# Designing an antibody Fv against Prp

The target is the ribosomal processing cysteine protease Prp from Bacillota.

Target sequence: MIQVTITYNNDKINSFKVTGHAGYAEQGEDIYCAGVSAITQTALIGLIKHLPVEPIYKIENGFLECNLPVNLVKEDIEKAQIILSTMELGLISLQDSYSDYVEVVIRRCNND

Starting binder, with heavy (HC) and light (LC) chains each numbered sequentially: VH: EVKLVESEGGLVQPGSSMKFSCTASGFTDNNGFSAWVRQVPGKGLEWVANINPVGGITDYLDSLKSRFIISRDNAKNILYLQMSSLKSEDTATYYCARADSNHLLAYWGQGTTLTVSS VL: DIVMTQSQKFMSTSVGDRVSVTCKASQNVRNYVAWYQQKPGQSPKALIYSASNRASGVPDRFTGSGSGTDFTLTINNVQSEDLAYFCQQYMYRKMTFGGGTKLEIK

Co-folded model of the target and the binder:
Amino acid sequence: MIQVTITYNNDKINSFKVTGHAGYAEQGEDIYCAGVSAITQTALIGLIKHLPVEPIYKIENGFLECNLPVNLVKEDIEKAQIILSTMELGLISLQDSYSDYVEVVIRRCNND
Amino acid sequence: EVKLVESEGGLVQPGSSMKFSCTASGFTDNNGFSAWVRQVPGKGLEWVANINPVGGITDYLDSLKSRFIISRDNAKNILYLQMSSLKSEDTATYYCARADSNHLLAYWGQGTTLTVSS
Amino acid sequence: DIVMTQSQKFMSTSVGDRVSVTCKASQNVRNYVAWYQQKPGQSPKALIYSASNRASGVPDRFTGSGSGTDFTLTINNVQSEDLAYFCQQYMYRKMTFGGGTKLEIK
Repeated sequence: MIQVTITYNNDKINSFKVTGHAGYAEQGEDIYCAGVSAITQTALIGLIKHLPVEPIYKIENGFLECNLPVNLVKEDIEKAQIILSTMELGLISLQDSYSDYVEVVIRRCNND
Repeated sequence: EVKLVESEGGLVQPGSSMKFSCTASGFTDNNGFSAWVRQVPGKGLEWVANINPVGGITDYLDSLKSRFIISRDNAKNILYLQMSSLKSEDTATYYCARADSNHLLAYWGQGTTLTVSS
Repeated sequence: DIVMTQSQKFMSTSVGDRVSVTCKASQNVRNYVAWYQQKPGQSPKALIYSASNRASGVPDRFTGSGSGTDFTLTINNVQSEDLAYFCQQYMYRKMTFGGGTKLEIK
């Protein structure tokens, strides 16, 4: 089971985290891991290249965490939301097809 | 205690190459990008290059892009600056620096001096 | 590259004074500006990020303001060791510095 946690702050996506099968990939069983990885890492690349300031992120085997920079101006928050909401939709679509292997968890926070 | 230590500087002739290293210790994570910033004696600070934490994304001051290469070895916690075709205007103190989560260069080495003269 | 201009290279002041160091960007950098202090023979020290937020451990006598192209670092109660100040923009991973402003303490 691969879990993607998407955290909202004040109705805006603020962060996402990918956890699951730590430290290994098995042939044929990891198609779902590759799909999640492709969607989430593409979103990360998008944030890095299109935001004027880089997100705070960590990548390890079986783990990805990404947080938006603090103090983004409104225009840049909107850019981030387009990228991140597209990522979320892609992950939900993947979960709908492979619910035994992929779980998207939405968490909502009002303050940091 | 967080610490950044640059390799020893040197005196080289124009046209030479040189490589600086910067060893990081005491950091609990590797989340911030790393940078080289130089300072000509009596002058201000000049950003040279930076590299993201995983090492795949680099950016350079436009005038240095063809001659300078930033890289990192995350297994050894070492940041590098490879400098080629050195000119007298490259004479400066070179600092390695690391950004915090606010994109502020919060951590600086003590600096290392490159002198390029004939 | 975005140019950061600090038009005043030197400013004369006295201990206890209030001074304002200005910085102008060649294009809109929103609020993505930092300020640094440098004492002679020392590495730079971070003061301000996001134009107005103090870094951890920085006294409240340092105040940043501005947005877009015009930025100001205000220093209240100038100390005998307040020496050089640099603005810096950090948009799109490029980190260009202003030329610096040196306080000359009387």

All structures and binding effects described here are computed predictions, not measurements.

## The light-chain loops and HC 103

Trial 1. Is LC R30Y affinity-enhancing, affinity-reducing or neutral?

Result: Affinity-reducing, by prediction, so the starting design stays. LC Arg30 lies against target Val73 and forms salt bridges with target Glu75 and Asp76. Tyrosine keeps only the Val73 contact, and nearby LC Tyr32 loses its packing against Asp76. This acidic patch probably prefers a positive partner.

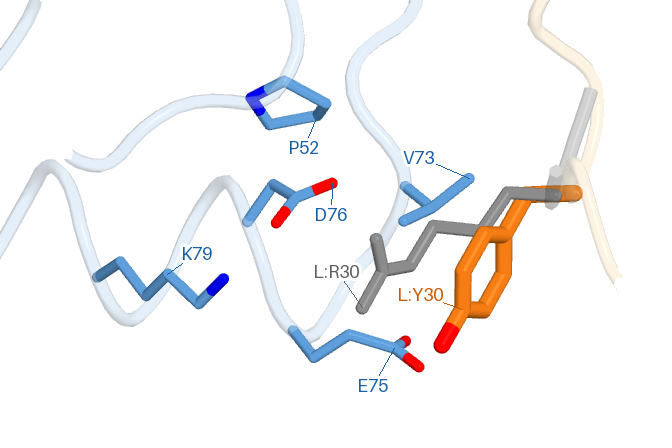
LC R30Y near target Val73, Glu75 and Asp76, with the old side chain gray, the new one orange and target residues blue. Only one of the repeated predictions is pictured each time, with dashes for its possible hydrogen bonds; only those that persist from model to model count as bonds in the text.

Trial 2. Tighter or looser binding after LC Y90L/R93V?

Result: Far looser, the prediction says. Beforehand, LC Tyr90 rests on target Val53 and LC Arg93 hydrogen-bonds to the backbone of target Ile48. Leucine is smaller than tyrosine and valine's side chain cannot donate that bond, but the variant has no reliable pose to show which matters.

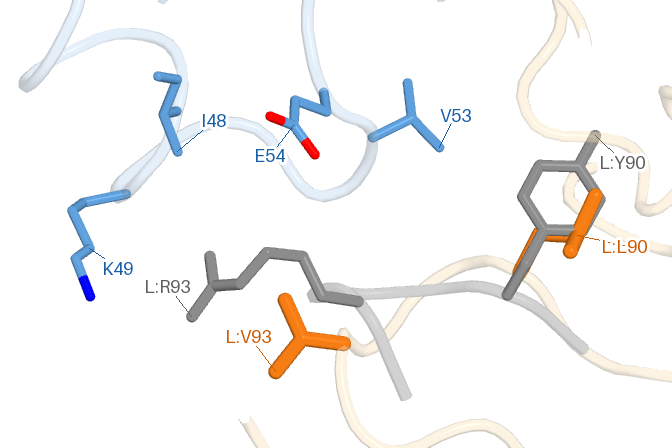
LC Y90L/R93V, overlaid on the earlier pose, near target Ile48, Lys49 and Val53.

Trial 3. Does HC H103N with LC R30L/N31Q weaken or strengthen binding?

Result: It weakens predicted binding. HC Asn103 keeps histidine's hydrogen bond to the target Glu54 backbone but loses the packing against target Val53, Glu54 and Pro69. LC Leu30 gives up the salt bridges, and LC Tyr32 loses its hydrogen bonds. A new bond from LC Gln31 to the target Asn71 backbone apparently cannot compensate.

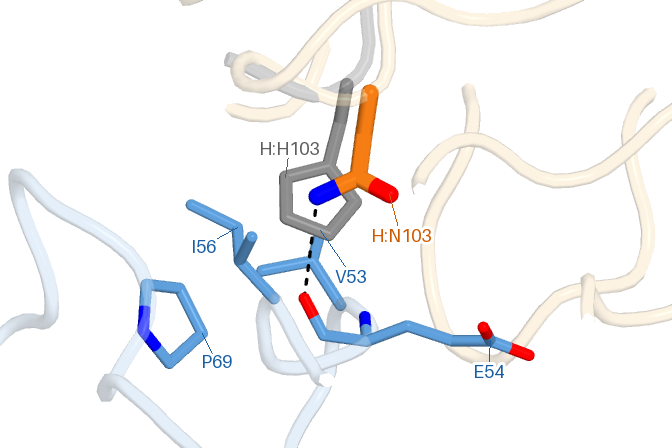
HC H103N beside target Val53, Glu54 and Pro69.

## CDR-H2 and the CDR3 loops

Trial 4. How would binding shift if the binder took on HC V54M?

Result: It is not expected to shift, and valine stays. Both side chains lie against target Tyr57 and Ile59, so methionine's extra length seems to add nothing.

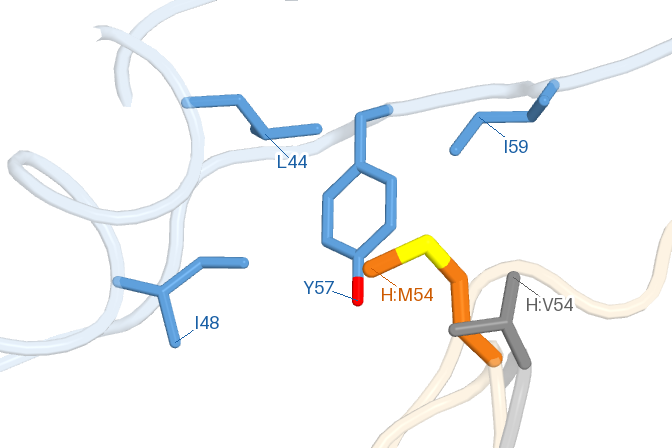
HC V54M among target Leu44, Ile48, Tyr57 and Ile59.

Trial 5. We need a binder at least as good as the best design so far. Does HC N52W with LC Y90W clear that bar?

Result: Yes, it is a predicted match, though it is not carried forward. HC 52 trades a hydrogen bond to target Tyr57 for packing against target Ile48 and Glu54, while LC Trp90 keeps a ring on target Val53. HC Asn31 gains contacts as HC Ser101 and His103 lose some, so the changes may cancel.

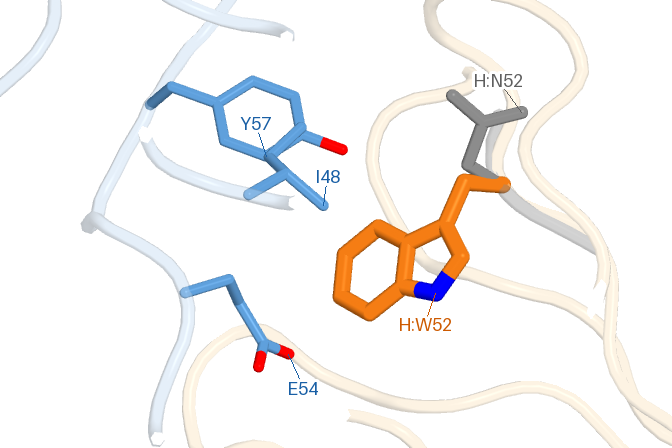
HC N52W near target Ile48, Glu54 and Tyr57, with the old binder overlaid on the new pose.

Trial 6. True or false: HC N52Q/H103D would outperform the best design so far?

Result: True, as computed, and both replacements are kept. HC Gln52 exchanges the bond to target Tyr57 for contact with target Ile48, and LC Arg93 gains packing and a hydrogen bond at target Lys49. HC Asp103 loses most of histidine's contacts and sits against the like-charged target Glu54. That looks unfavorable, so the contacts explain the gain only partly.

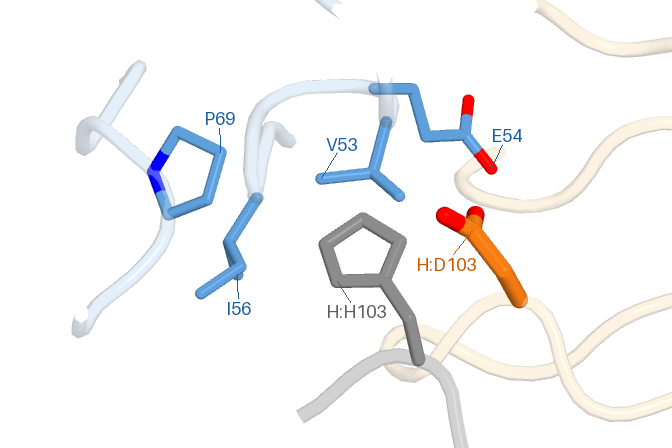
HC H103D beside target Val53, Glu54 and Pro69.

Trial 7. How should we classify HC G55M with LC Y90V: enhancing, reducing or neutral?

Result: It sharply reduces predicted affinity, and the binder cannot be placed with confidence. HC Gly55 only grazes target Ile45, and methionine may not fit there. Valine at LC 90 also removes the ring that meets target Val53. Either could be responsible.

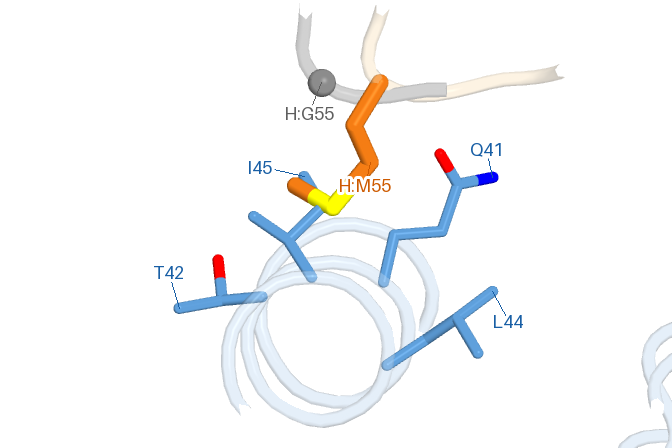
HC G55M, overlaid on the earlier pose, near target Gln41, Leu44 and Ile45.

Trial 8. Is binding tighter or looser after HC N31M/Q52K with LC Y92M?

Result: Much looser in the model, with no dependable pose. Before the change, HC Asn31 touches target Tyr57 and Lys58, and HC Gln52 touches target Ile48. LC Tyr92 covers target Leu51 and Pro52 and hydrogen-bonds to target Lys79. With all three loops altered, no single replacement can be blamed.

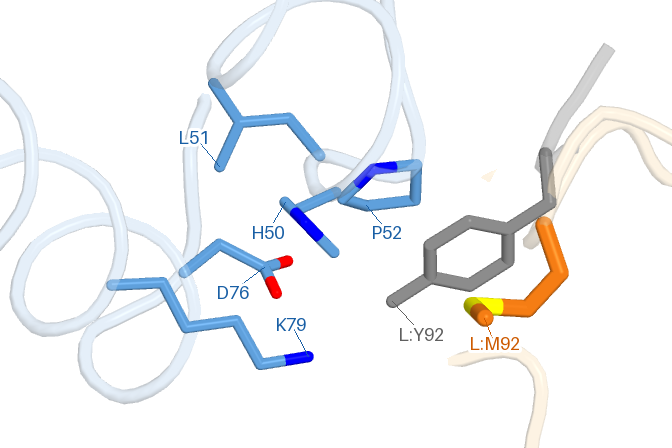
LC Y92M near target Leu51, Pro52 and Lys79.

## Around target Pro52 to Tyr57

Trial 9. Does HC N31T/G32Y strengthen binding or weaken it?

Result: Neither; predicted binding is steady, and the pair is set aside. HC Thr31 stays against target Tyr57 and bonds to it through its own backbone, but leaves target Lys58. HC 32 goes from brushing target Glu54 to brushing Tyr57. HC Phe33 and Ile57 gain contacts while HC Pro53 loses its own, perhaps an even trade.

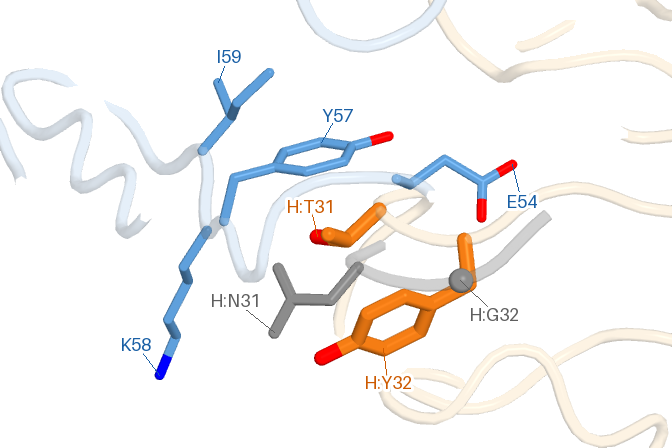
HC N31T/G32Y near target Glu54, Tyr57 and Lys58.

Trial 10. What happens to binding if the binder takes on HC G32Y/D103R with LC N31D?

Result: It is expected to strengthen, and all three replacements are carried forward. HC Arg103 turns a like-charge pairing with target Glu54 into a salt bridge, bonds to that residue's backbone and lies against target Val53. HC Phe33 and Gln52 also close in on Glu54. Neither HC Tyr32 nor LC Asp31 touches the target steadily, so arginine is a plausible contributor, but it is not tested alone.

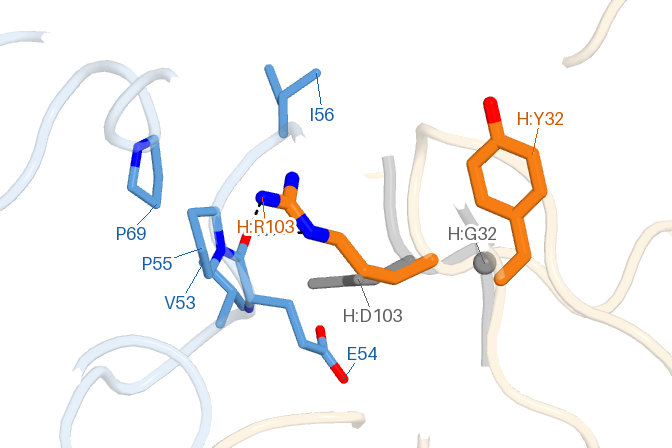
HC G32Y/D103R with target Val53, Glu54 and Ile56.

Trial 11. Does LC Y90F/Y92F at least equal the best design so far?

Result: No, its predicted binding falls short. Each ring loses only a hydroxyl, yet LC Phe90 now just skims target Val53. LC Phe92 holds target Pro52 but loses the contact with target Leu51 and the bond to target Lys79. HC hydrogen bonds to target Glu54 disappear too. One or both hydroxyls may help seat the binder.

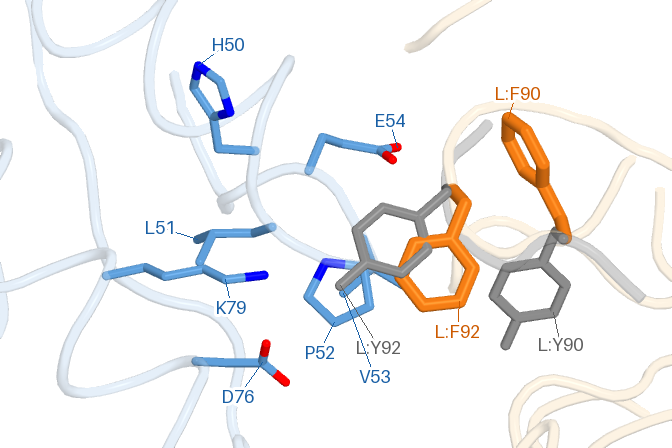
LC Y90F/Y92F near target Leu51, Pro52, Val53 and Lys79.

Trial 12. True or false: HC Q52K with LC R30M would beat the best design so far?

Result: False; it is predicted to do far worse, and its pose is uncertain. HC Gln52 touches target Ile48 and hydrogen-bonds to target Glu54, a fit lysine may not reproduce despite its complementary charge. Methionine cannot replace the salt bridge from LC Arg30 to target Asp76.

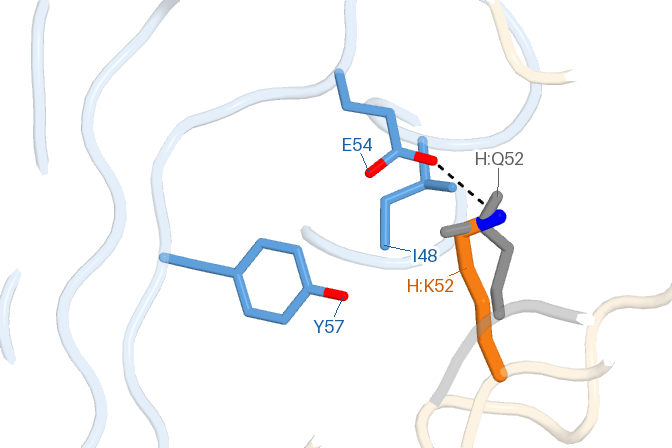
HC Q52K near target Ile48, Glu54 and Tyr57.

Trial 13. Is HC R103Q with LC Y92N enhancing, reducing or neutral for affinity?

Result: Reducing, as modelled. HC Gln103 keeps arginine's packing and its bond to the target Glu54 backbone, but not the salt bridge. LC Asn92 keeps the backbone pairing with target Pro52 but loses the ring's packing and the bond to target Lys79. New contacts between HC Tyr32 and target Tyr57 seem insufficient to offset this.

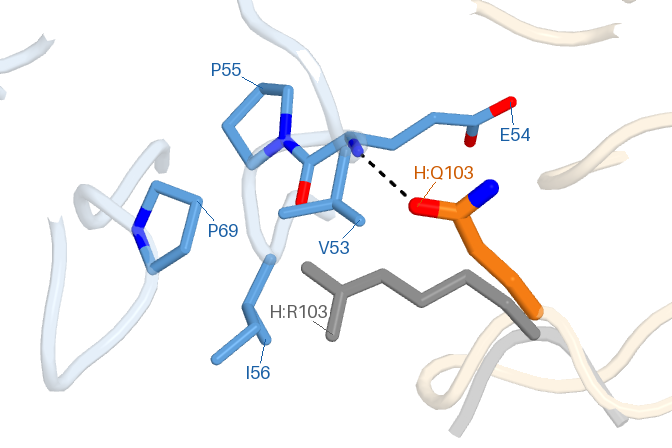
HC R103Q beside target Val53, Glu54 and Pro55.

## The CDR1 loops and their neighbors

Trial 14. Tighter or looser with HC N31T alone?

Result: Neither, really, by prediction, so asparagine stays. Threonine keeps contact with target Lys58 and swaps a bond to the target Ile59 backbone for bonding and packing at target Tyr57. The HC Arg103 salt bridge disappears at no net cost, suggesting it is not essential.

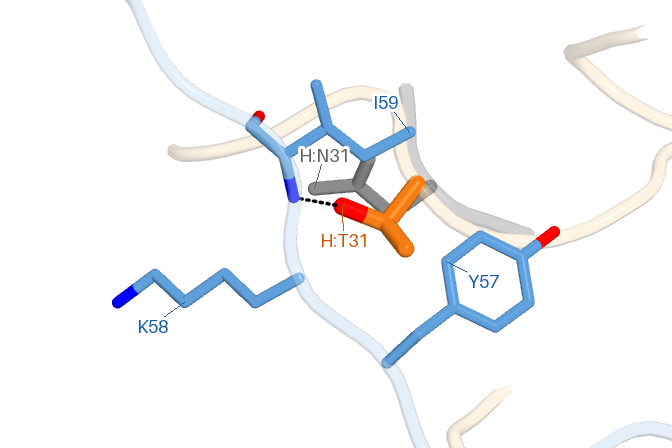
HC N31T along target Tyr57, Lys58 and Ile59.

Trial 15. Does LC Y32R weaken or strengthen binding?

Result: It weakens the computed binding. LC Tyr32 covers target Pro52 and Val53, whereas arginine keeps only Val53. The pose shifts, and although some new contacts form, HC Asn31 and Phe33 lose theirs. A ring probably suits this nonpolar patch better than a flexible, charged chain.

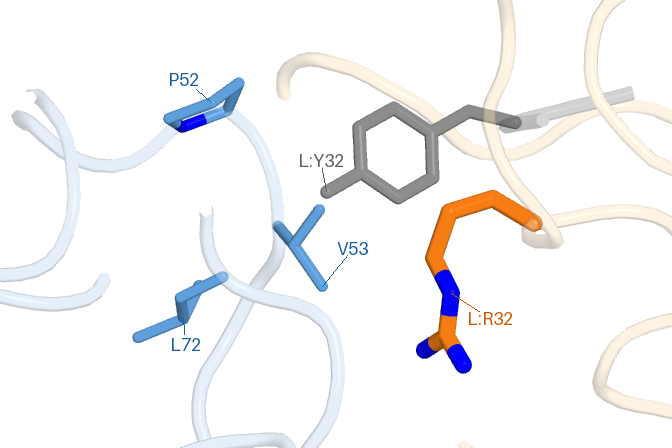
LC Y32R near target Pro52, Val53 and Leu72.

Trial 16. How would binding shift with HC P53F?

Result: It is predicted to strengthen, and the replacement is kept. Proline touches target Tyr57, yet phenylalanine has no lasting target contact. Instead, HC Tyr32 now packs against Tyr57 and hydrogen-bonds with it, while HC Asn31 leaves target Lys58. The benefit appears indirect, perhaps through reshaping of the neighboring loops.

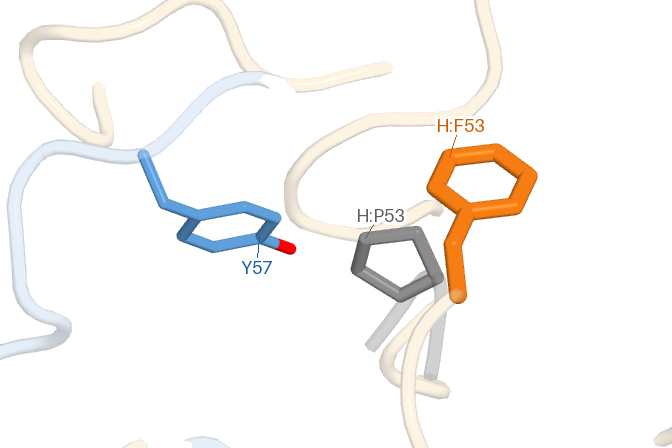
HC P53F with target Tyr57.

Trial 17. With the best design so far as the bar, does HC I57F/R103Y with LC R30K clear it?

Result: No, it falls far short in the prediction, and no trustworthy pose emerges. Rings may fit poorly where HC Ile57 meets target Ile48 and Lys49, or where HC Arg103 meets target Val53 and Glu54. LC Lys30 retains a positive charge for target Asp76 but has a different shape. The causes cannot be separated.

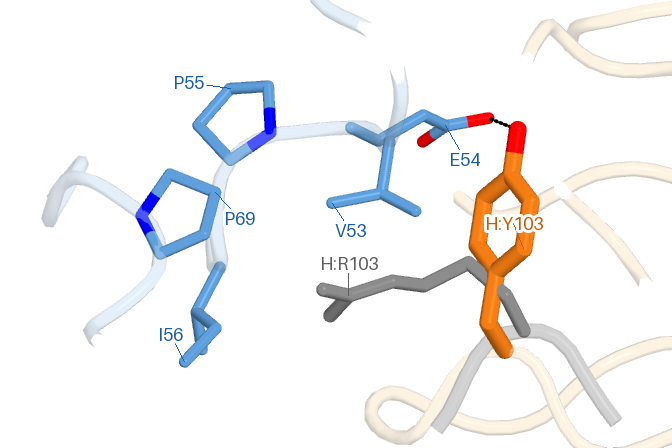
HC R103Y beside target Val53, Glu54 and Pro69.

Trial 18. True or false: LC R30M/Y32W/Y92F would outperform the best design so far?

Result: False; modelled binding is far weaker, with no convincing placement. The replacements remove the charge that pairs with target Asp76, enlarge the ring on target Pro52 and Val53, and delete the hydroxyl available to target Lys79. Any of these may contribute.

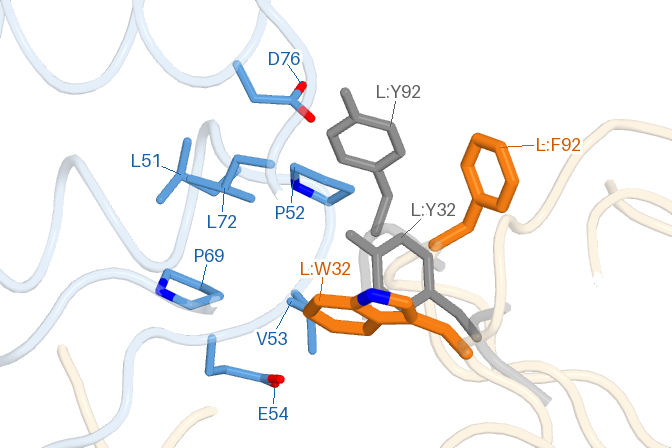
LC Y32W/Y92F, overlaid on the earlier pose, near target Leu51, Pro52, Val53 and Asp76.

## The whole interface

The best design overall comes from trial 16. It carries HC G32Y/N52Q/P53F/H103R and LC N31D, has a confidently modelled interface, and is predicted to bind far better than the start.

Final sequence: VH: EVKLVESEGGLVQPGSSMKFSCTASGFTDNNYFSAWVRQVPGKGLEWVANIQFVGGITDYLDSLKSRFIISRDNAKNILYLQMSSLKSEDTATYYCARADSNRLLAYWGQGTTLTVSS VL: DIVMTQSQKFMSTSVGDRVSVTCKASQNVRDYVAWYQQKPGQSPKALIYSASNRASGVPDRFTGSGSGTDFTLTINNVQSEDLAYFCQQYMYRKMTFGGGTKLEIK

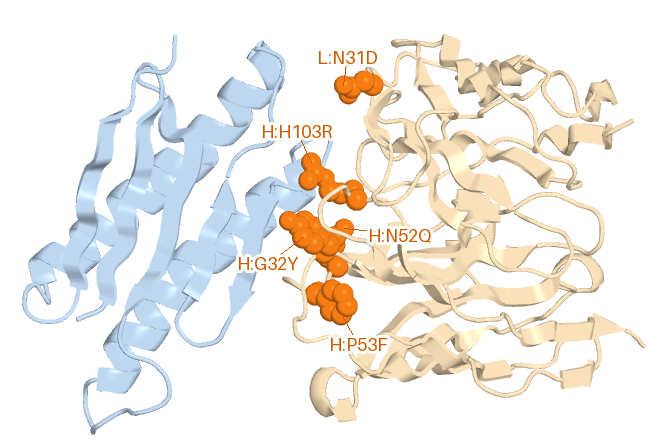
The final complex, with the target pale blue, the binder pale orange and side chains that differ from the start as orange spheres.

What, then, does Prp want from a binder? On the light chain, the predictions favor arginine at LC 30 facing target Asp76, and tyrosines at LC 32, 90 and 92 around target Leu51, Pro52 and Val53. Tryptophan at LC 90 is tolerated in one combination. LC Met91 adds nonpolar contact with Pro52, and LC Arg93 bonds to the backbone of target Ile48 and Lys49.

On the heavy chain, they favor Gln52 and Arg103, long polar side chains that both pack against and hydrogen-bond to target Glu54, with HC Phe33 alongside. Aliphatic HC Val54 and Ile57 cover the helix around target Ile48. HC Asn31 and Tyr32 hold target Tyr57, apparently helped indirectly by HC Phe53.

The predictions argue against replacing LC Arg30 or putting arginine at LC 32. Less certainly, because these appear only in combinations, they disfavor smaller side chains at LC 90 and 92, lysine at HC 52, and extra bulk at HC 55 or 57.